# Mutating a minibinder against a YubB ferredoxin-like protein

The starting design was a 64-residue helical minibinder set against a YubB ferredoxin-like domain-containing protein from Bacteroidales, mainly through its third and fourth helices and its tail. All structures and binding effects described here are predictions, and none was measured.

Target sequence: MPNWCDCTYKCVGDLKEVKSLYKILKYIDRRKTSIEKNGFGKWWLGNLVTKLGSNWEKYRCRGEITYYELNNNILTICQSTAWCEQEGVRNIIEEKFPSIKVYFQEEESGCCVYSTNDAGGEYFPERYYLDSGNDDSEYFTTIEEAAQCVSEIVGKMVEPDKNVIETALEEYMDEQEDDDVWYSFHEFTVVE

Starting binder: DVEEFIADEEKMAELRKVAKAMKKAGKPFREIMLELQKRFEFETLQDAAMAIDEALFGVKPGEQ

Predicted starting complex, target first:
């Protein structure tokens, strides 16, 4: 069993092409059965690949669509995928719709996978994530915001530096007698 | 062509050795993809990922 990665696409481009992609998702959504009859269900990524005119056998399609939404010219597609986002699916979308750029953000906490291709931060501006065993989990755009949040948790000033934040959280957790108090701090790496 | 690569027993045996070593060292799947794409000169990360799925997990196209 793989670790399931939460992957979000934001497909941005000419409204006509974004709407065309949205209509493909609506078609899959309105079906009672899967396009492909291999037992994975209608939201399996291979169905999208087939509808886009490509052969799913040549692409890694390990996952399913969990949510989609069109807002103006931005189409959001949320997925649960094995280990990482499925670059092949992203490439097929861009090949079929030349005006569309697919921005993604992925996270899989078990192997500490946190990545995005949105170098400018326009569509995925958060760069830091504080994970917690309670309701203290939070995303941050800047290290300064993260340090401020962590300072409030640990009760002392924490400099805006990843290593300092991680050390402060580790020391705080060591002081707690409750094993259910845990935090882990992560940075989204910009990838291609 | 990733299908030709996967069919080459000698290349797959070498890839499997590297992939298993990296997995044993605790490297995440993304890092293994990046290294193997570079080392074995896969055209795309997704081709490297398909080879790794086969090598480490015996997972073929259309399997989960």
């Amino acid at each position: 069993m793989p670790n399931w990665c939460d992957c979000t696409y934001k497909c941005v481009g000419d409204l006509k092409e974004v709407k065309s992609l949205y209509k493909i998702l609506k078609y899959i959504d309105r079906r009672k059965t899967s396009i492909e009859k291999n037992g994975f269900g209608k939201w399996w990524l291979g169905n999208l690949v087939t509808k886009l005119g490509s052969n799913w056998e040549k692409y890694r399609c390990r996952g399913e669509i969990t949510y989609y939404e069109l807002n103006n010219n931005i189409l959001t597609i949320c997925q649960s995928t094995a280990w990482c986002e499925q670059e092949g699916v992203r490439n097929i979308i861009e090949e079929k719709f030349p005006s569309i750029k697919v921005y993604f953000q992925e996270e899989e906490s078990g192997c500490c996978v946190y990545s995005t291709n949105d170098a400018g931060g326009e569509y995925f501006p958060e760069r830091y994530y504080l994970d917690s065993g309670n309701d203290d989990s939070e995303y941050f755009t800047t290290i300064e915001e993260a340090a401020q949040c962590v300072s409030e948790i640990v009760g002392k000033m924490v400099e805006p530096d990843k290593n300092v934040i991680e050390t402060a959280l580790e020391e705080y957790m060591d002081e707690q007698e409750d094993d259910d108090v845990w935090y882990s701090f992560h940075e989204f790496t910009v990838v291609e | 062509d990733v299908e030709e690569f996967i069919a080459d027993e000698e290349k797959m045996a070498e890839l499997r050795k590297v992939a298993k070593a990296m997995k044993k060292a605790g490297k995440p799947f993304r890092e293994i993809m990046l290294e193997l794409q570079k080392r074995f000169e896969f055209e795309t990360l997704q081709d490297a990922a398909m080879a790794i799925d086969e090598a480490l997990f015996g997972v073929k196209p259309g399997e989960q």

On the binder's third helix, Phe29 lay against the target's Arg60, Trp83 and Cys84. The fourth helix ran from the target's Glu87 to its loop arginines, Arg60 and Arg62, and the tail reached the target's Phe40. Each variant carried mutations in the binder and was compared with the parent sequence, the best design up to that point.

## Arginine 30 to histidine and alanine 49 to tyrosine

This variant underperformed in silico and could not be placed reliably on the target. Histidine, shorter and mostly neutral, would poorly replace Arg30's salt bridge to the target's Glu106. Tyrosine may have been too bulky where Ala49 had just grazed the target's Arg60.

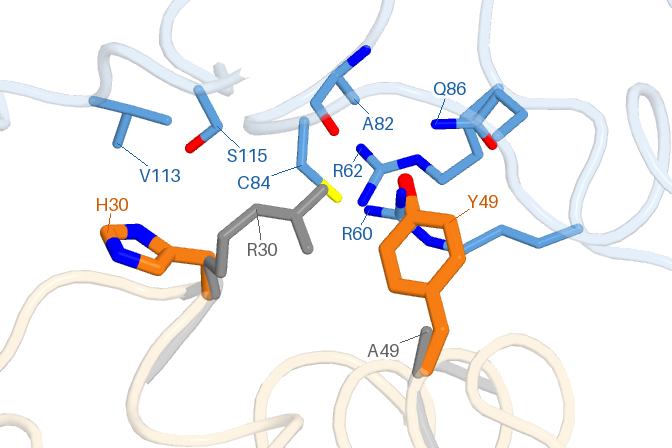
Arginine 30 to histidine and alanine 49 to tyrosine, overlaid on the parent's pose near target Arg60 and Cys84, with old side chains gray, new ones orange and target residues blue. These views use one predicted model apiece and draw its polar contacts as dashes; only those that persist from model to model count as bonds in the text.

## Glutamine 46 to aspartate and glutamine 64 to leucine

The pair came out far ahead in the prediction and became the parent sequence. On the fourth helix, Gln46 had hydrogen-bonded to the target backbone at Lys58 and Arg60; aspartate bonded at Arg60 and Gly88 instead, plausibly because a carboxylate accepts backbone hydrogen bonds well. In the tail, leucine gave up glutamine's bond to the target's Gly63 but stayed against Phe40 and Arg62, whose ring and aliphatic stem could suit a nonpolar neighbor.

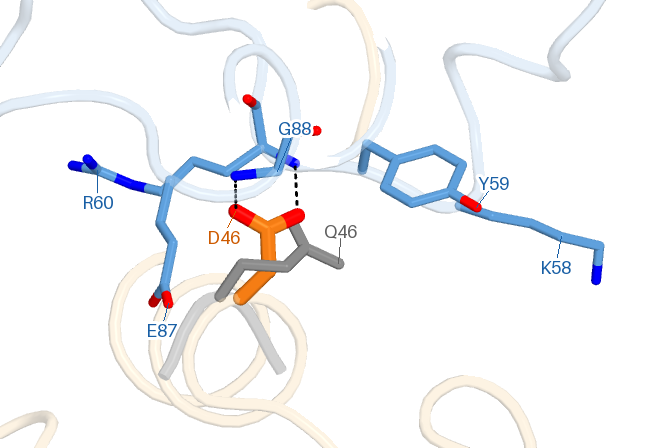
Glutamine 46 to aspartate, with target Lys58, Arg60 and Gly88.

## Leucine 45 to arginine and aspartate 46 to glutamate

These mutations were predicted to stabilize the complex greatly, and both were kept. Leu45 had merely rested against the target's Glu87, whereas arginine formed a salt bridge with it, a likely source of the gain. Glu46 preserved the bonds to the target backbone. The variant advanced even though the binder's Met33 and Met50 lost contacts and its Arg30 neared the target's like-charged Arg90.

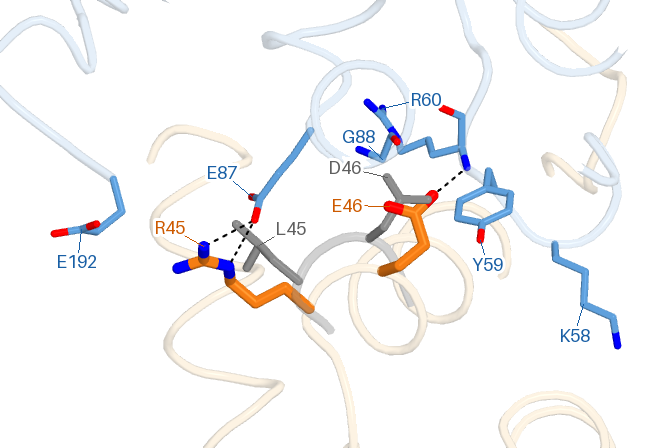
Leucine 45 to arginine and aspartate 46 to glutamate, with target Arg60, Glu87 and Gly88.

## Glutamate 46 to aspartate and alanine 49 to glutamine

The combination was computed to be highly unfavorable. Asp46 retained the backbone bonds and Gln49 leaned on the target's Arg60, but the binder's Arg30 lost salt bridges to the target's Glu85 and Glu106. The larger residue at 49 may have shifted the helices.

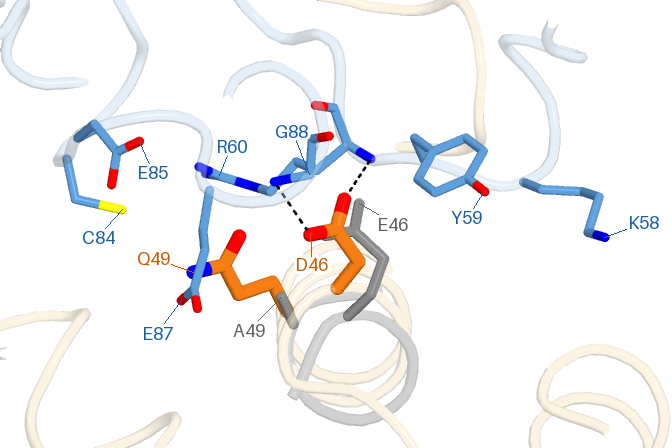
Glutamate 46 to aspartate and alanine 49 to glutamine, with target Tyr59, Arg60 and Glu85.

## Alanine 13 to serine and leucine 64 to glutamine

The variant fell far behind in the prediction. Position 13, on the second helix, had no lasting target contact with either residue, and Gln64 regained its bond to the target's Gly63. The contacts did not explain the decline, though lost hydrophobic burial or a weakened helix could have contributed.

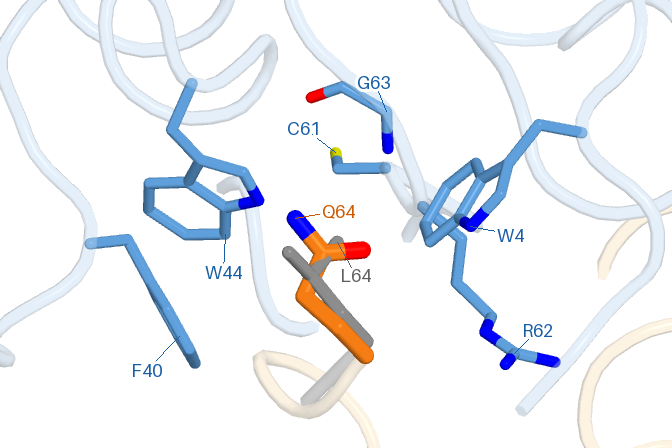
Leucine 64 to glutamine, with target Phe40, Arg62 and Gly63.

## Glutamate 46 to aspartate and phenylalanine 57 to glutamate

This pair outperformed the parent sequence in silico and replaced it. On the fourth helix, Phe57 had only lain against the target's Trp83. Glutamate kept that contact, hydrogen-bonded to the tryptophan and formed a salt bridge with the target's Arg62, so an acid seemed better matched to this site. Asp46 held the same backbone bonds as Glu46, and the binder's Ala49, Met50 and Asp53 gained contacts with the target's loop arginines.

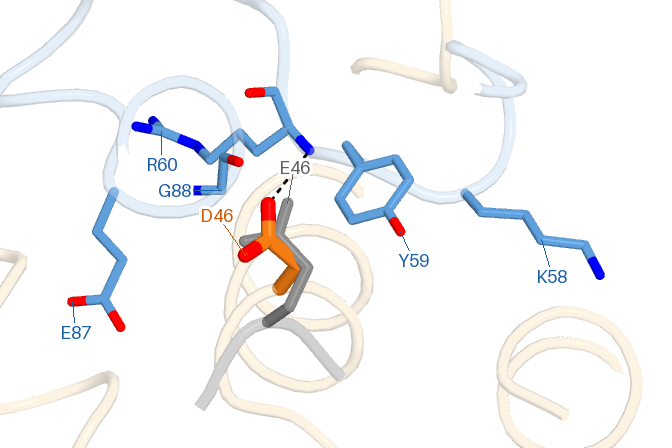
Glutamate 46 to aspartate, with target Tyr59, Arg60 and Gly88.

## Aspartate 53 to lysine and leucine 64 to valine

Together these were predicted to destabilize the complex severely, leaving its arrangement uncertain. Asp53, on the fourth helix, had formed salt bridges with the target's Arg60 and Arg62, which lysine would be expected to repel. Valine also offered less reach toward the target's Phe40.

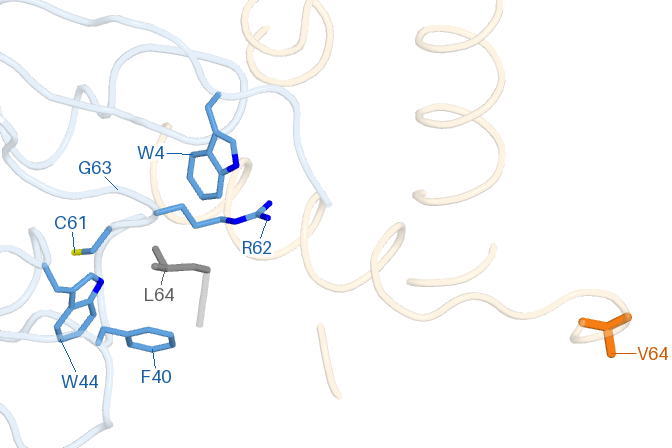
Leucine 64 to valine, overlaid on the parent's pose near target Phe40 and Arg62.

## Methionine 33 to aspartate and glutamate 57 to glutamine

The variant badly underperformed in silico, with no dependable binding mode. Glutamine lacked the charge for Glu57's salt bridge to the target's Arg62. Aspartate put an acid on the third helix where Met33 had brushed the target's Glu87, possibly adding repulsion.

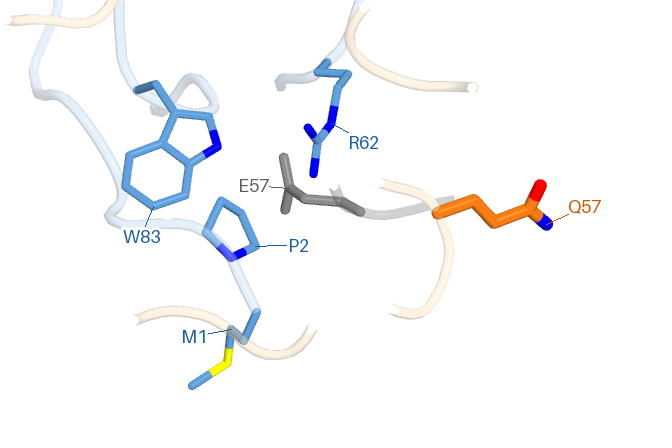
Glutamate 57 to glutamine, overlaid on the parent's pose near target Arg62 and Trp83.

## Aspartate 53 to asparagine and leucine 64 to phenylalanine

These mutations were computed to be very unfavorable, and the binder's position was unresolved. Asparagine kept aspartate's size without its charge, suggesting that the target's arginines needed an acid, although the bulkier Phe64 might also have fitted poorly.

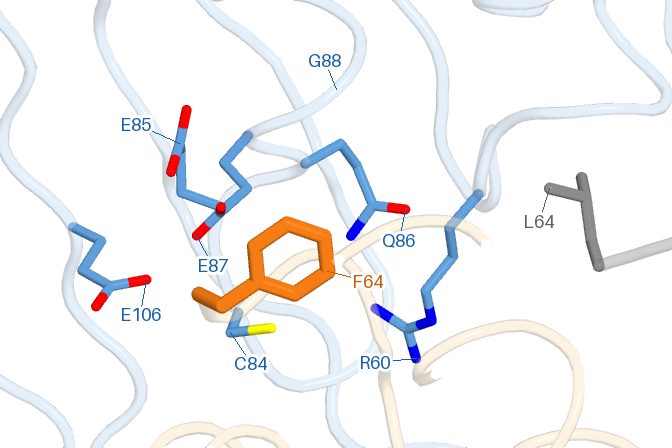
Leucine 64 to phenylalanine, overlaid on the parent's pose, with target Arg60, Cys84 and Glu87 drawn.

## Arginine 45 to glutamine and alanine 49 to tyrosine

The prediction put this pair far behind and yielded no trustworthy complex. Neutral glutamine could not maintain Arg45's salt bridge to the target's Glu87, and tyrosine probably crowded the target's Arg60, now directly against Ala49.

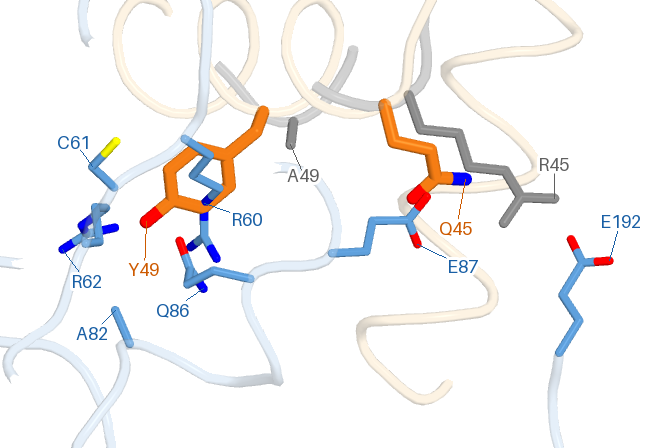
Arginine 45 to glutamine and alanine 49 to tyrosine, overlaid on the parent's pose near target Arg60 and Glu87.

## Aspartate 53 to tryptophan and glutamate 63 to methionine

Severe destabilization was predicted, again without a reliable placement. Tryptophan put a large neutral ring where Asp53 had paired with the target's arginines. This seemed the likelier cause, since the tail's Glu63 had only skimmed the target's Phe40 and Arg62.

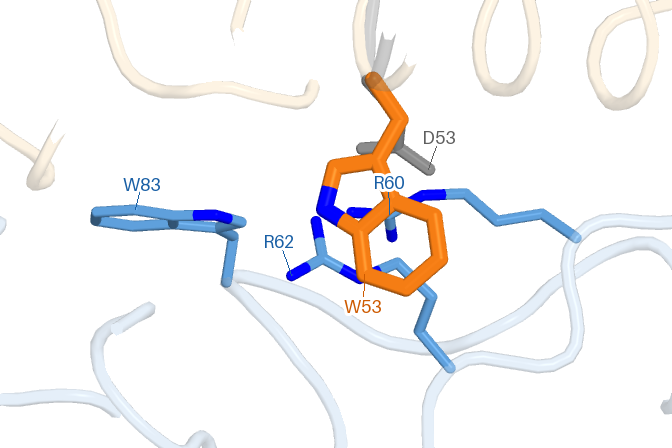
Aspartate 53 to tryptophan, overlaid on the parent's pose near target Arg60, Arg62 and Trp83.

## Lysine 23 to glutamate and aspartate 53 to glutamine

This variant underperformed by a wide margin in silico and could not be positioned with confidence. Lys23, on the second helix, had been only marginally in contact with the target's Trp83. Like the other replacements for Asp53, glutamine removed the negative charge facing the target's arginines, pointing to a shared cause.

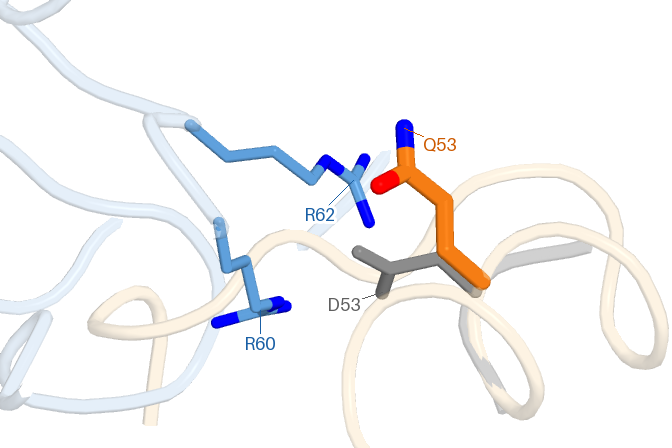
Aspartate 53 to glutamine, overlaid on the parent's pose near target Arg60 and Arg62.

## Methionine 50 to tyrosine and leucine 64 to asparagine

The pair came out behind in the prediction. On the fourth helix, Tyr50 kept methionine's contacts with the target's Lys58, Tyr59 and Arg60 and added hydrogen bonds to the nearby target backbone. Asn64 bonded to the target's Gly63 and touched Trp4, but no longer nestled against Arg62. The new bonds may not have repaid the loss of leucine's nonpolar surface.

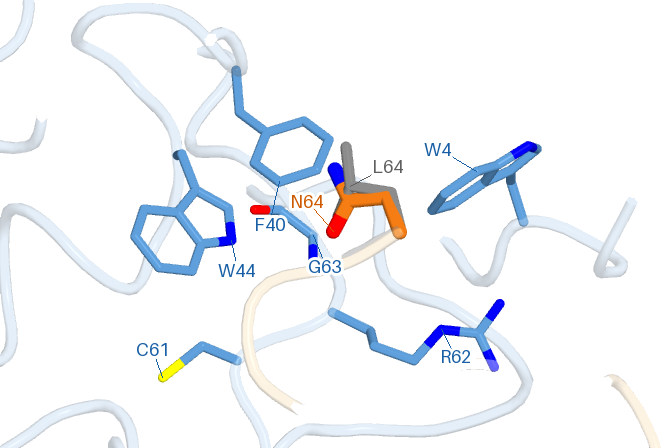
Leucine 64 to asparagine, with target Trp4, Phe40, Arg62 and Gly63.

## Alanine 49 to valine and leucine 64 to lysine

This combination was computed to be strongly unfavorable. Val49 reached the target's Cys84 as well as Arg60, while Lys64 bonded to the backbone of the target's Phe40 and ceased to lie along Arg62, perhaps repelled by it. The binder's Phe29, Arg45 and Asp46 lost their close fit to the target's Arg60, Glu87 and Tyr59, respectively, and new contacts elsewhere suggested that the binder had shifted.

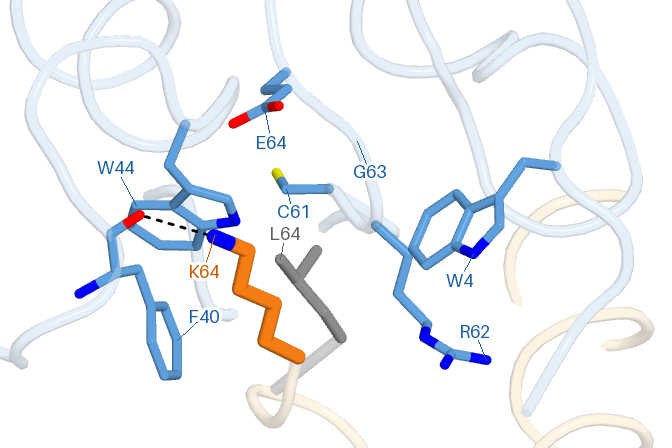
Leucine 64 to lysine, with target Phe40 and Arg62.

## Arginine 45 to lysine and glutamate 57 to proline

These mutations were predicted to destabilize the complex greatly, and no convincing arrangement emerged. Lysine preserved the charge facing the target's Glu87, though with shorter reach. Proline could not reproduce Glu57's bonds to the target's Arg62 and Trp83 and may have distorted the helix, making it the stronger suspect.

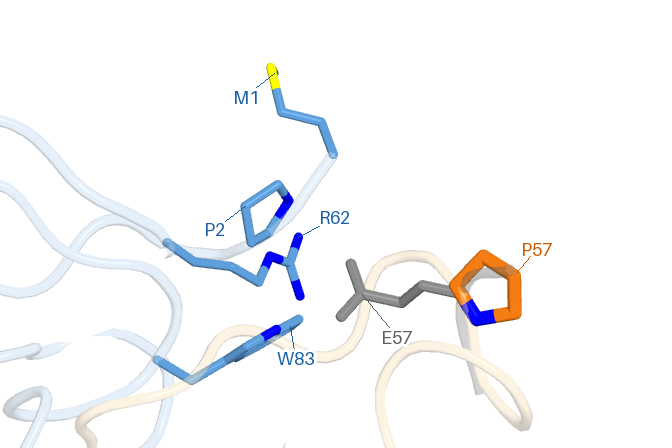
Glutamate 57 to proline, overlaid on the parent's pose near target Arg62 and Trp83.

## Arginine 30 to asparagine and leucine 64 to asparagine

The variant finished far behind in the prediction. Arg30 had by now been paired with the target's Glu87 and resting on Val191; asparagine lost both and only grazed Cys84 and Glu106. Asn64 again bonded to the target's Gly63 at the expense of its fit against Arg62. Any relief of repulsion from the target's Arg90 apparently did not compensate.

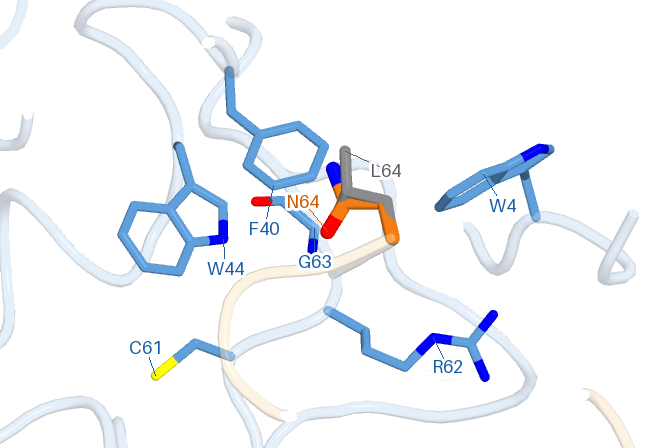
Leucine 64 to asparagine, with target Phe40, Arg62 and Gly63.

## The resulting design and the target's preferences

The best design carried leucine 45 to arginine, glutamine 46 to aspartate, phenylalanine 57 to glutamate and glutamine 64 to leucine. It far outperformed the starting design in silico, with a confidently predicted interface.

Final binder: DVEEFIADEEKMAELRKVAKAMKKAGKPFREIMLELQKRFEFETRDDAAMAIDEALEGVKPGEL

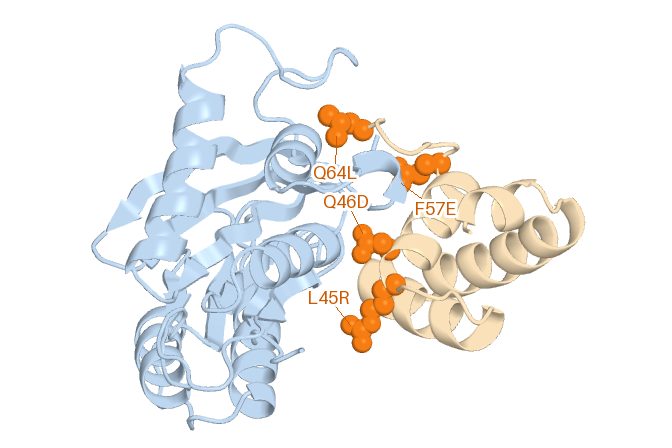
The final complex, with the target pale blue, the binder pale orange and side chains that differ from the start as orange spheres.

Because mutations came in pairs, individual contributions remained inferences. The predictions favored complementary charges: acids at binder positions 53 and 57 facing the target's Arg60 and Arg62, and arginines at 30 and 45 facing its Glu87. They also favored aspartate or glutamate at 46 to bond with the target backbone at Arg60 and Gly88. Nonpolar binder residues completed the interface, with Phe29 against the target's Trp83 and Cys84, a small Ala49 beside its Arg60, Met50 along its Tyr59, and Leu64 against its Phe40 and Arg62. The changes to avoid, according to the predictions, were removing those charges, enlarging position 49 and trading Leu64 for a polar residue, even one that added hydrogen bonds.